Client: Which surface of the target does the binder cover?

Consultant: It covers several strands, a loop and neighbouring helices on a HypC/HybG/HupF family hydrogenase formation chaperone from Planctomycetota. All structures and binding effects here are computed, and none has been tested experimentally.

Client: The target sequence is MCLAIPGRVVRWIERESPFCEAEIQFFEVYRKCNMSCVPEAEEGDYVIVHAGVAISKVDTAIAEQLLIEISSSDVWDELHGSEA

The starting antibody Fv is VH: DVQLQESGPSLVKPSQTLSLTCSVTGDSVSNFGWSWIRKFPGNRLEYMGYVYFLGIPYYNPSLKSRISITRDTSKNQYYLDLNSVTTEDTATYYCANSNFEYWGQGTLVTVSA VL: DIVLTQSPATLSVTPGNSVSLSCRASQSVDDELHWYQQKSHESPRLLIKYASEKMSGIPSRFSGSGSGTDFTLSINSVETEDFGMYFCQQSDKIPKTFGGGTKLEIK

Folding the sequences together gives this model.
């Protein structure tokens, strides 16, 4: 089951519609994600990503708290493939 | 720009702990993630792990019982400790940022009796 | 772990000629395949990320292509400074893994 997780916008690849895309960092992993739902996001902002799509911005303090919680949970194990 | 430099001993005896330091300039170790990679004789590269913001680590499962990656934000450094080394741990050790865009120069560590 | 198989292991070329280096993944890594150059006594240098995105400052003679399991690094009109080791690396599956490298040497 894919869970929505916060990621940090590292750089924009394409800001022009309809190919809106940015490189997003999830811990040590980087993924290219669709940004059409968050065209206002800037590099350094946090976004919630689900299924390769950034669906909303999230406040930095909230995102960091979520990442701390994830790092101590079963979701961390799923992200890093350490589940049995 | 960002610069990384490895330091530590070049020779370690079997069963001891290999300890290395990476000094970072041009960015803070509090930001993003910082990695260790090693290159064995014969040009095989292995990703060892990283430390992320707030000191959250991840370790390659192949090493997870022996490896520790930590940081010291006041010195802007992060560290590798590899326990119980054998001659198979002889390699050039690199520090790098988490997307491997910036690398240190590498330091050769030989494990020999 | 994802195994990346690079071929050939050694490629001898006369400067001015063009070459292609192959990297094949044991399972799909989508476009999460990156290329590095490493010259003697230097650290790896990132050339191309995401299969085809050339890094700033990399000469136009370098290009990358492929997706899924088969990837190619192309060097048009090889220059003497291009000789050295070339590695591919995947970041789609954890842990990140590297290919065994291709040595590009003068013929």
């Amino acid at each position: 089951m894919c869970l929505a997780i916060p990621g940090r916008v590292v750089r924009w690849i394409e800001r022009e519609s309809p190919f809106c895309e940015a490189e997003i960092q999830f811990f040590e992993v980087y993924r290219k994600c669709n940004m059409s739902c968050v065209p206002e996001a800037e590099e350094g902002d946090y976004v919630i990503v689900h299924a390769g799509v950034a669906i909303s911005k999230v406040d930095t303090a909230i995102a960091e708290q979520l990442l701390i919680e994830i790092s101590s949970s079963d979701v961390w194990d799923e992200l890093h493939g350490s589940e049995a | 720009d960002v610069q990384l430099q490895e330091s530590g001993p070049s020779l370690v005896k079997p069963s001891q702990t290999l300890s290395l330091t990476c000094s970072v300039t041009g960015d803070s170790v509090s930001n993003f993630g910082w990695s260790w990679i090693r290159k064995f004789p014969g040009n095989r590269l292995e990703y060892m792990g990283y430390v992320y913001f707030l000191g959250i680590p991840y370790y390659n499962p192949s090493l997870k019982s022996r490896i520790s990656i930590t940081r010291d934000t006041s010195k802007n450094q992060y560290y590798l400790d590899l326990n119980s080394v054998t001659t198979e741990d002889t390699a050039t050790y690199y520090c790098a940022n988490s997307n491997f865009e910036y690398w240190g120069q590498g330091t050769l560590v030989t494990v020999s009796a | 772990d994802i195994v990346l198989t690079q071929s050939p292991a050694t490629l001898s070329v006369t400067p001015g000629n063009s070459v292609s280096l192959s990297c094949r993944a044991s399972q799909s890594v989508d476009d999460e395949l990156h290329w590095y150059q490493q010259k003697s006594h230097e650290s790896p240098r990132l050339l191309i990320k995401y299969a085809s995105e050339k890094m700033s400052g990399i000469p136009s003679r370098f290009s990358g292509s492929g997706s899924g399991t088969d990837f190619t690094l192309s060097i048009n009109s090889v220059e003497t400074e291009d000789f050295g080791m070339y590695f591919c690396q995947q970041s789609d599956k954890i842990p990140k893994t590297f290919g065994g490298g291709t040595k590009l040497e003068i013929k």

Numbering is sequential along each chain, with HC for heavy and LC for light. What do LC E32Q and D92E do?

Consultant: The pair is predicted to be advantageous and is kept. The salt bridge to target Arg31 passes from LC Glu32 to Glu92, while LC Gln32 hydrogen-bonds to the backbone of target Tyr30. Glutamate's extra reach over aspartate probably allows this handover.

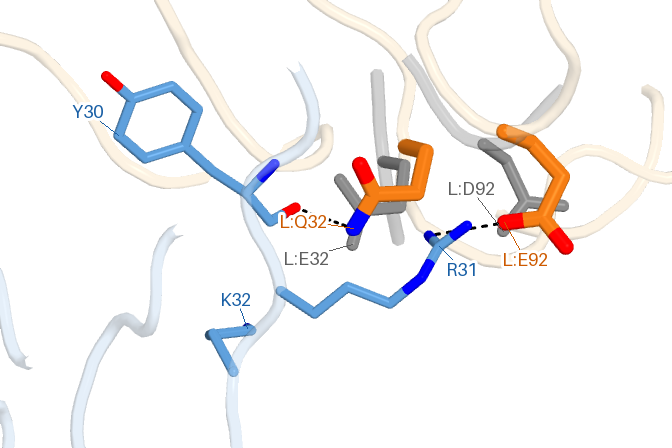
LC E32Q and D92E near target Tyr30 and Arg31, with old side chains gray, new ones orange and target residues blue. Only one of the repeated predictions is pictured each time, with dashes for its possible hydrogen bonds; some don't hold up in repeat predictions, and the text doesn't count them.

Client: What about HC P57D with LC Y50L, S91P and K96N?

Consultant: This variant ranks far worse and is dropped. Beforehand, LC Tyr50 hydrogen-bonds to target Glu23, and LC Lys96 to the backbone of target Glu28. The edited antibody cannot be placed reliably, so the cause is unclear.

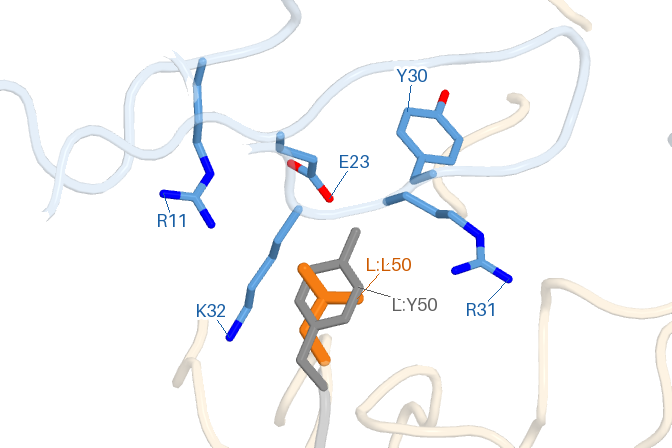
LC Y50L near target Glu23, Tyr30 and Lys32.

Client: And HC Y58R with LC E53D?

Consultant: The modelled interaction gets stronger, so both carry forward. HC Tyr58 rests against target Trp76 and His80, whereas arginine lies along Phe27 and Trp76 and pairs with Glu28 and Asp77, plausibly suiting that acidic patch. The shortened acid at LC 53 switches from target Arg11 to Lys32, which loses its bridge to LC Asp31.

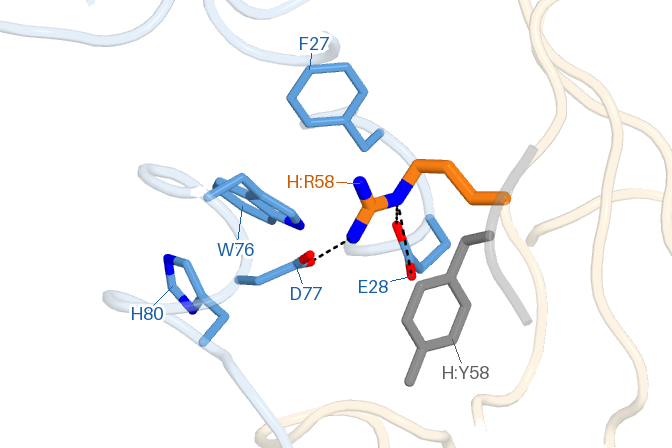
HC Y58R among target Phe27, Glu28, Trp76 and Asp77.

Client: How do HC F32Y, Y50D and R58K fare with LC Y50Q?

Consultant: They are predicted to be very damaging and are discarded. HC Asp50 gives up the ring that covers target Phe27 and Glu28, and LC Gln50 loses the hydrogen bond to target Glu23. HC Lys58 still pairs with target Asp77, but not Glu28. Any of these losses could contribute.

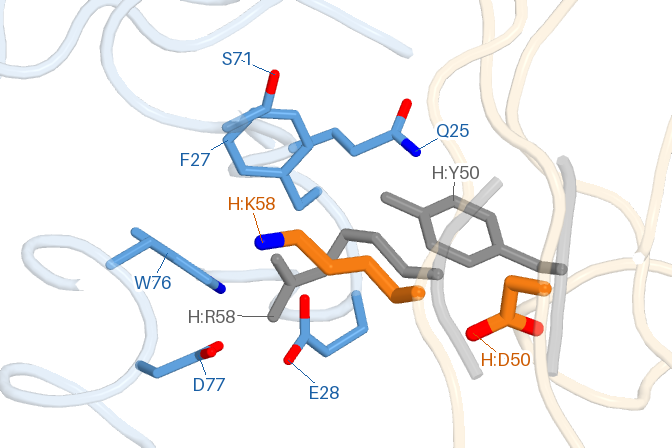
HC R58K and Y50D near target Phe27, Glu28 and Asp77.

Client: What happens with HC Y50F and LC K96L?

Consultant: This is a better predicted binder and becomes the best design so far. Both positions lose hydrogen bonds to the backbone of target Glu28 but stay against that residue, and HC Phe50 still meets target Phe27. Nonpolar groups may be cheaper to bury here than a hydroxyl and a charge.

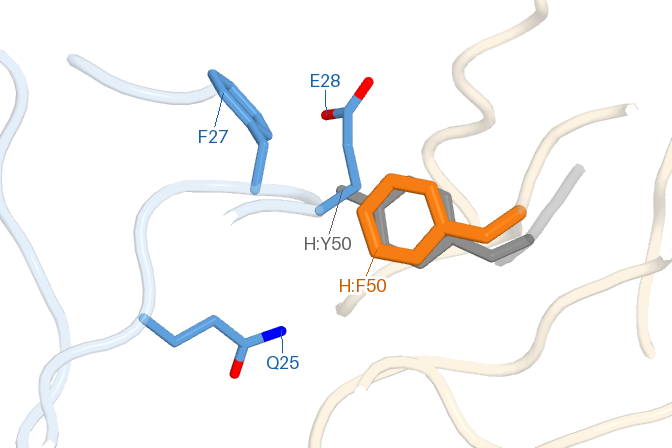
HC Y50F beside target Phe27 and Glu28.

Client: And HC S98G with LC S91N?

Consultant: The ranking is about level, so neither is adopted. LC Asn91 adds hydrogen bonds to the target backbone at Glu28, Tyr30 and Arg31, while HC Gly98 loses serine's bond to target Tyr30. Gain and loss may cancel.

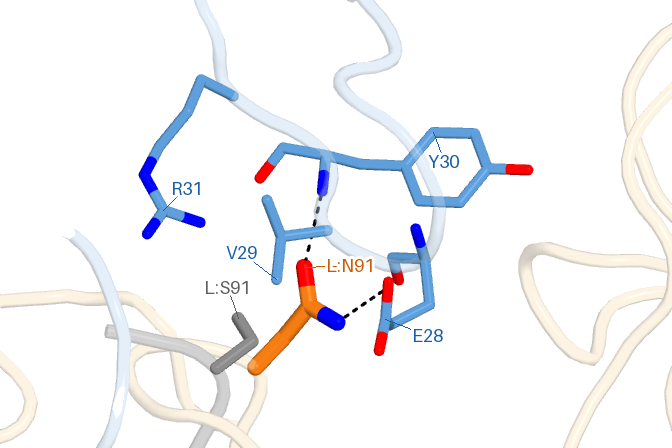
LC S91N along target Glu28 to Arg31.

Client: What do HC Y52F and N99D do?

Consultant: They are predicted to be tolerated, without a gain, and are not kept. HC Phe52 touches target Gln25 and Phe27 as tyrosine does, suggesting the hydroxyl is dispensable. HC Asp99 stays against target Tyr30 but brings negative charge near Glu23.

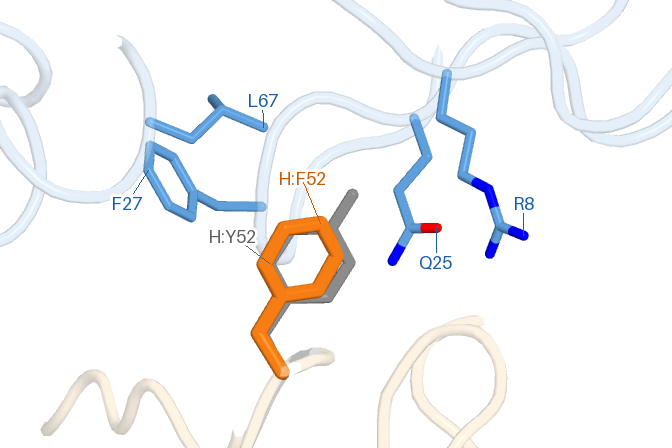
HC Y52F beside target Gln25 and Phe27.

Client: How about HC F53V, I56F and N99A with LC S91N?

Consultant: Together they are expected to help, and all are kept. Where HC Ile56 meets target Ile68, the larger phenylalanine also reaches Phe27, Leu67 and Ser71, spanning a largely hydrophobic patch. HC Val53 leaves target Glu64 and Leu67 for Arg8, and HC Ala99 stays on target Tyr30. LC Asn91 again bonds to the target backbone. No single edit can take the credit.

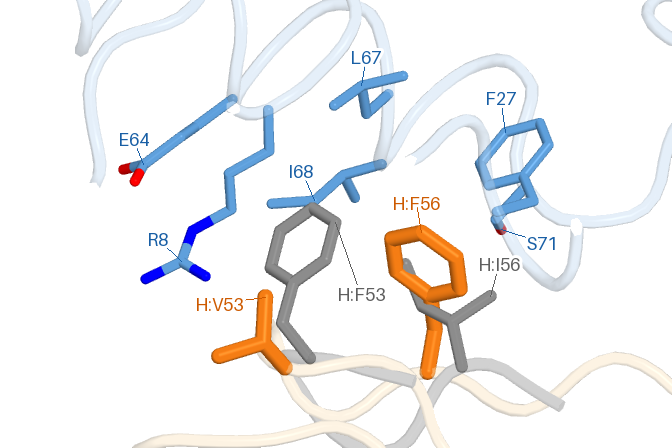
HC I56F and F53V near target Arg8, Phe27, Leu67 and Ile68.

Client: And HC Y52L with LC I94T?

Consultant: That variant ranks worse and is set aside. HC Leu52 keeps target Phe27 but loses Gln25 and Leu67, and LC Thr94 loses target Trp76. HC Phe56 also slips off target Phe27 and Leu67, so the smaller side chains seem to loosen hydrophobic packing.

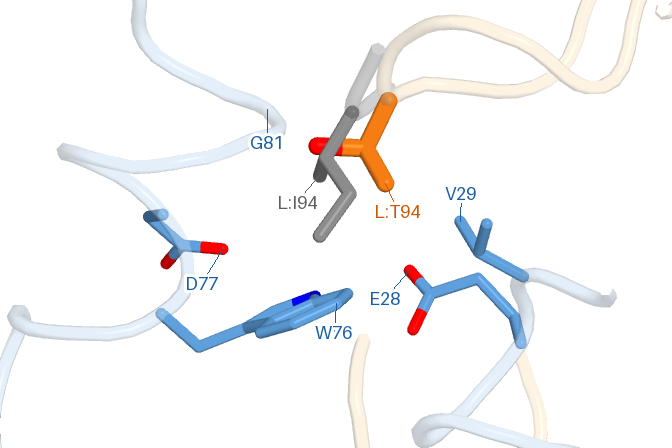
LC I94T near target Glu28 and Trp76.

Client: What about HC F50V with LC N91W?

Consultant: The modelled interaction gets much weaker, and both are dropped. HC Val50 loses target Phe27 and only grazes Glu28, probably being too short. LC Trp91 leans on target Tyr30 but lacks asparagine's hydrogen bond to that residue's backbone.

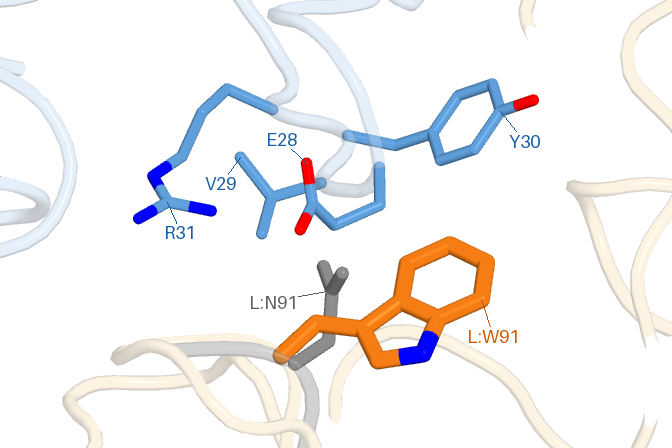
LC N91W beside target Tyr30 and Arg31.

Client: And HC F50R with HC R58V?

Consultant: They are expected to hurt badly and are not kept. They remove the ring against target Phe27 and the arginine paired with target Glu28. The resulting pose is too uncertain to show new contacts.

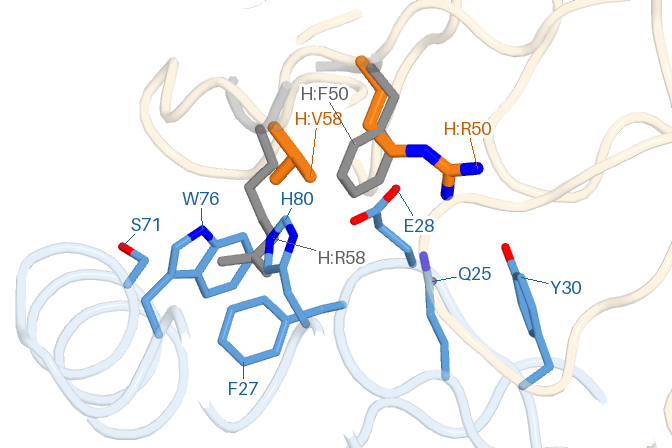
HC R58V and F50R near target Phe27, Glu28 and Ser71.

Client: How does HC F50L fare with LC I94P?

Consultant: It ranks about the same, leaving the best design so far unchanged. HC Leu50 keeps target Glu28 but loses Phe27. LC Pro94 retains target Glu28 and Trp76 and adds Val29, while LC Lys93 gains a salt bridge to target Asp77, perhaps compensating.

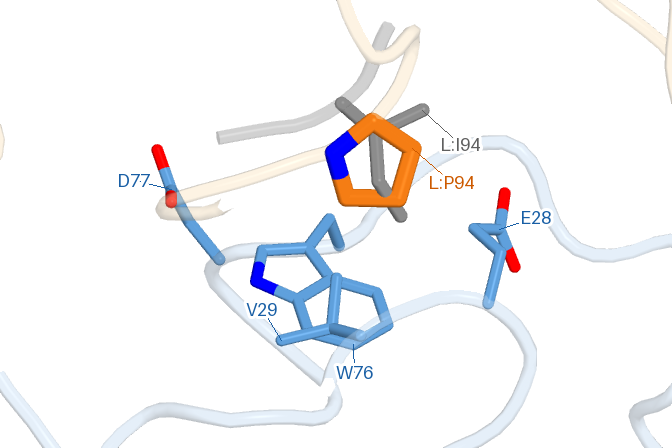
LC I94P near target Glu28, Val29 and Trp76.

Client: What do LC D31Y and K49L do?

Consultant: Predicted binding hardly changes, and neither carries forward. LC 31 makes little contact in either form. LC Leu49 sheds both lysine's attraction to target Glu23 and its likely repulsion from Arg11, possibly an even trade.

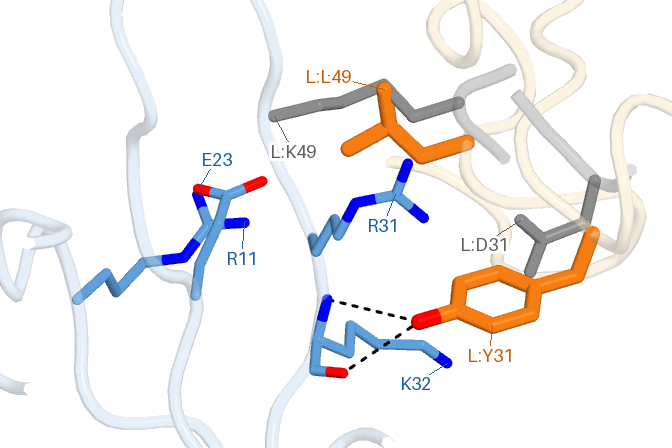
LC K49L and D31Y near target Arg11, Glu23 and Lys32.

Client: And HC F50Q and R58H with LC Y50E and I94R?

Consultant: This is a far poorer predicted binder and is discarded. Side chains that contact target Glu23, Phe27, Glu28 and Trp76 are replaced together. LC Glu50 might repel target Glu23, but there is no dependable pose to check.

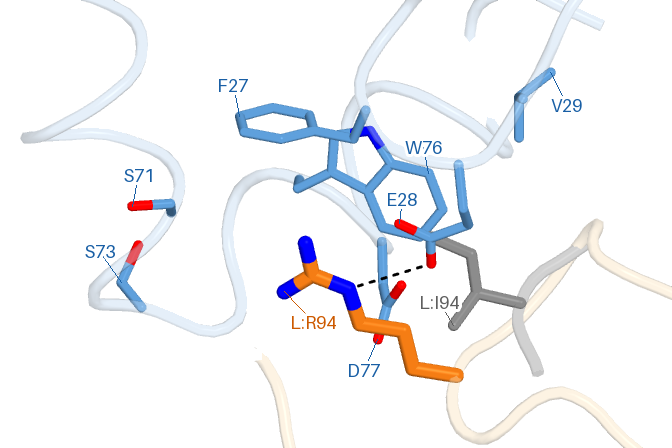
LC I94R near target Glu28, Trp76 and Asp77.

Client: What about LC Y50A and I94K?

Consultant: They are predicted to be severely damaging and are dropped. LC Ala50 loses tyrosine's contacts with target Glu23 and Lys32. LC Lys94 trades target Trp76 for a salt bridge with Asp77, which apparently cannot make up the difference.

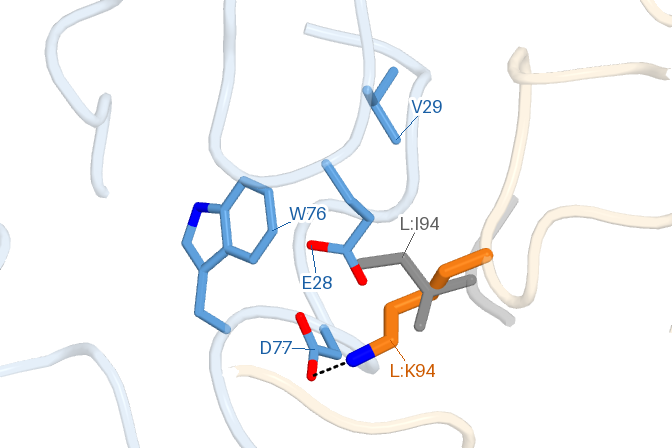
LC I94K near target Glu28, Trp76 and Asp77.

Client: Which design is best overall?

Consultant: The one with HC Y50F, F53V, I56F, Y58R and N99A, plus LC E32Q, E53D, S91N, D92E and K96L. It ranks far better than the start, with a confidently predicted interface. Its sequence is VH: DVQLQESGPSLVKPSQTLSLTCSVTGDSVSNFGWSWIRKFPGNRLEYMGFVYVLGFPRYNPSLKSRISITRDTSKNQYYLDLNSVTTEDTATYYCANSAFEYWGQGTLVTVSA VL: DIVLTQSPATLSVTPGNSVSLSCRASQSVDDQLHWYQQKSHESPRLLIKYASDKMSGIPSRFSGSGSGTDFTLSINSVETEDFGMYFCQQNEKIPLTFGGGTKLEIK

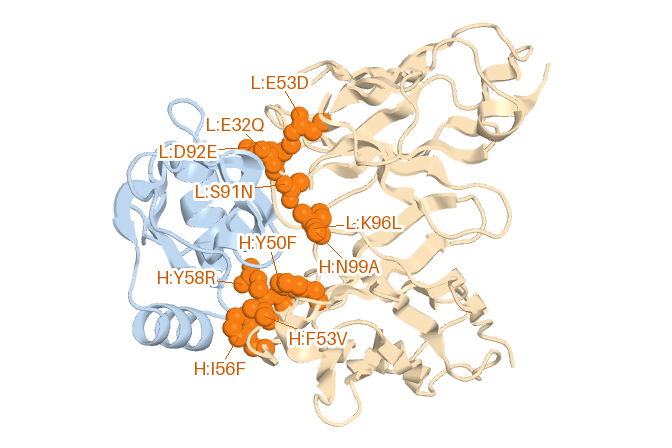
The final complex, with the target pale blue, the binder pale orange and changed side chains as orange spheres.

Client: What does this target want from a binder?

Consultant: Because the edits come in groups, individual roles are inferred. Around target Phe27 and the nearby helix, the predictions favor aromatic rings at HC 50, 52 and 56, though leucine appears tolerated at HC 50. Around target Glu28, they favor arginine at HC 58 for charge pairing and nonpolar side chains at LC 94 and 96. Along target Tyr30 to Lys32, they favor hydrogen-bonding amides at LC 32 and 91 and acids at LC 53 and 92.

They also favor keeping LC Tyr50 against target Glu23 and Lys32, since every variant replacing it ranks far worse. They argue against charged residues, glutamine or valine at HC 50, and against giving up the ring at HC 52 or the contact between LC 94 and target Trp76.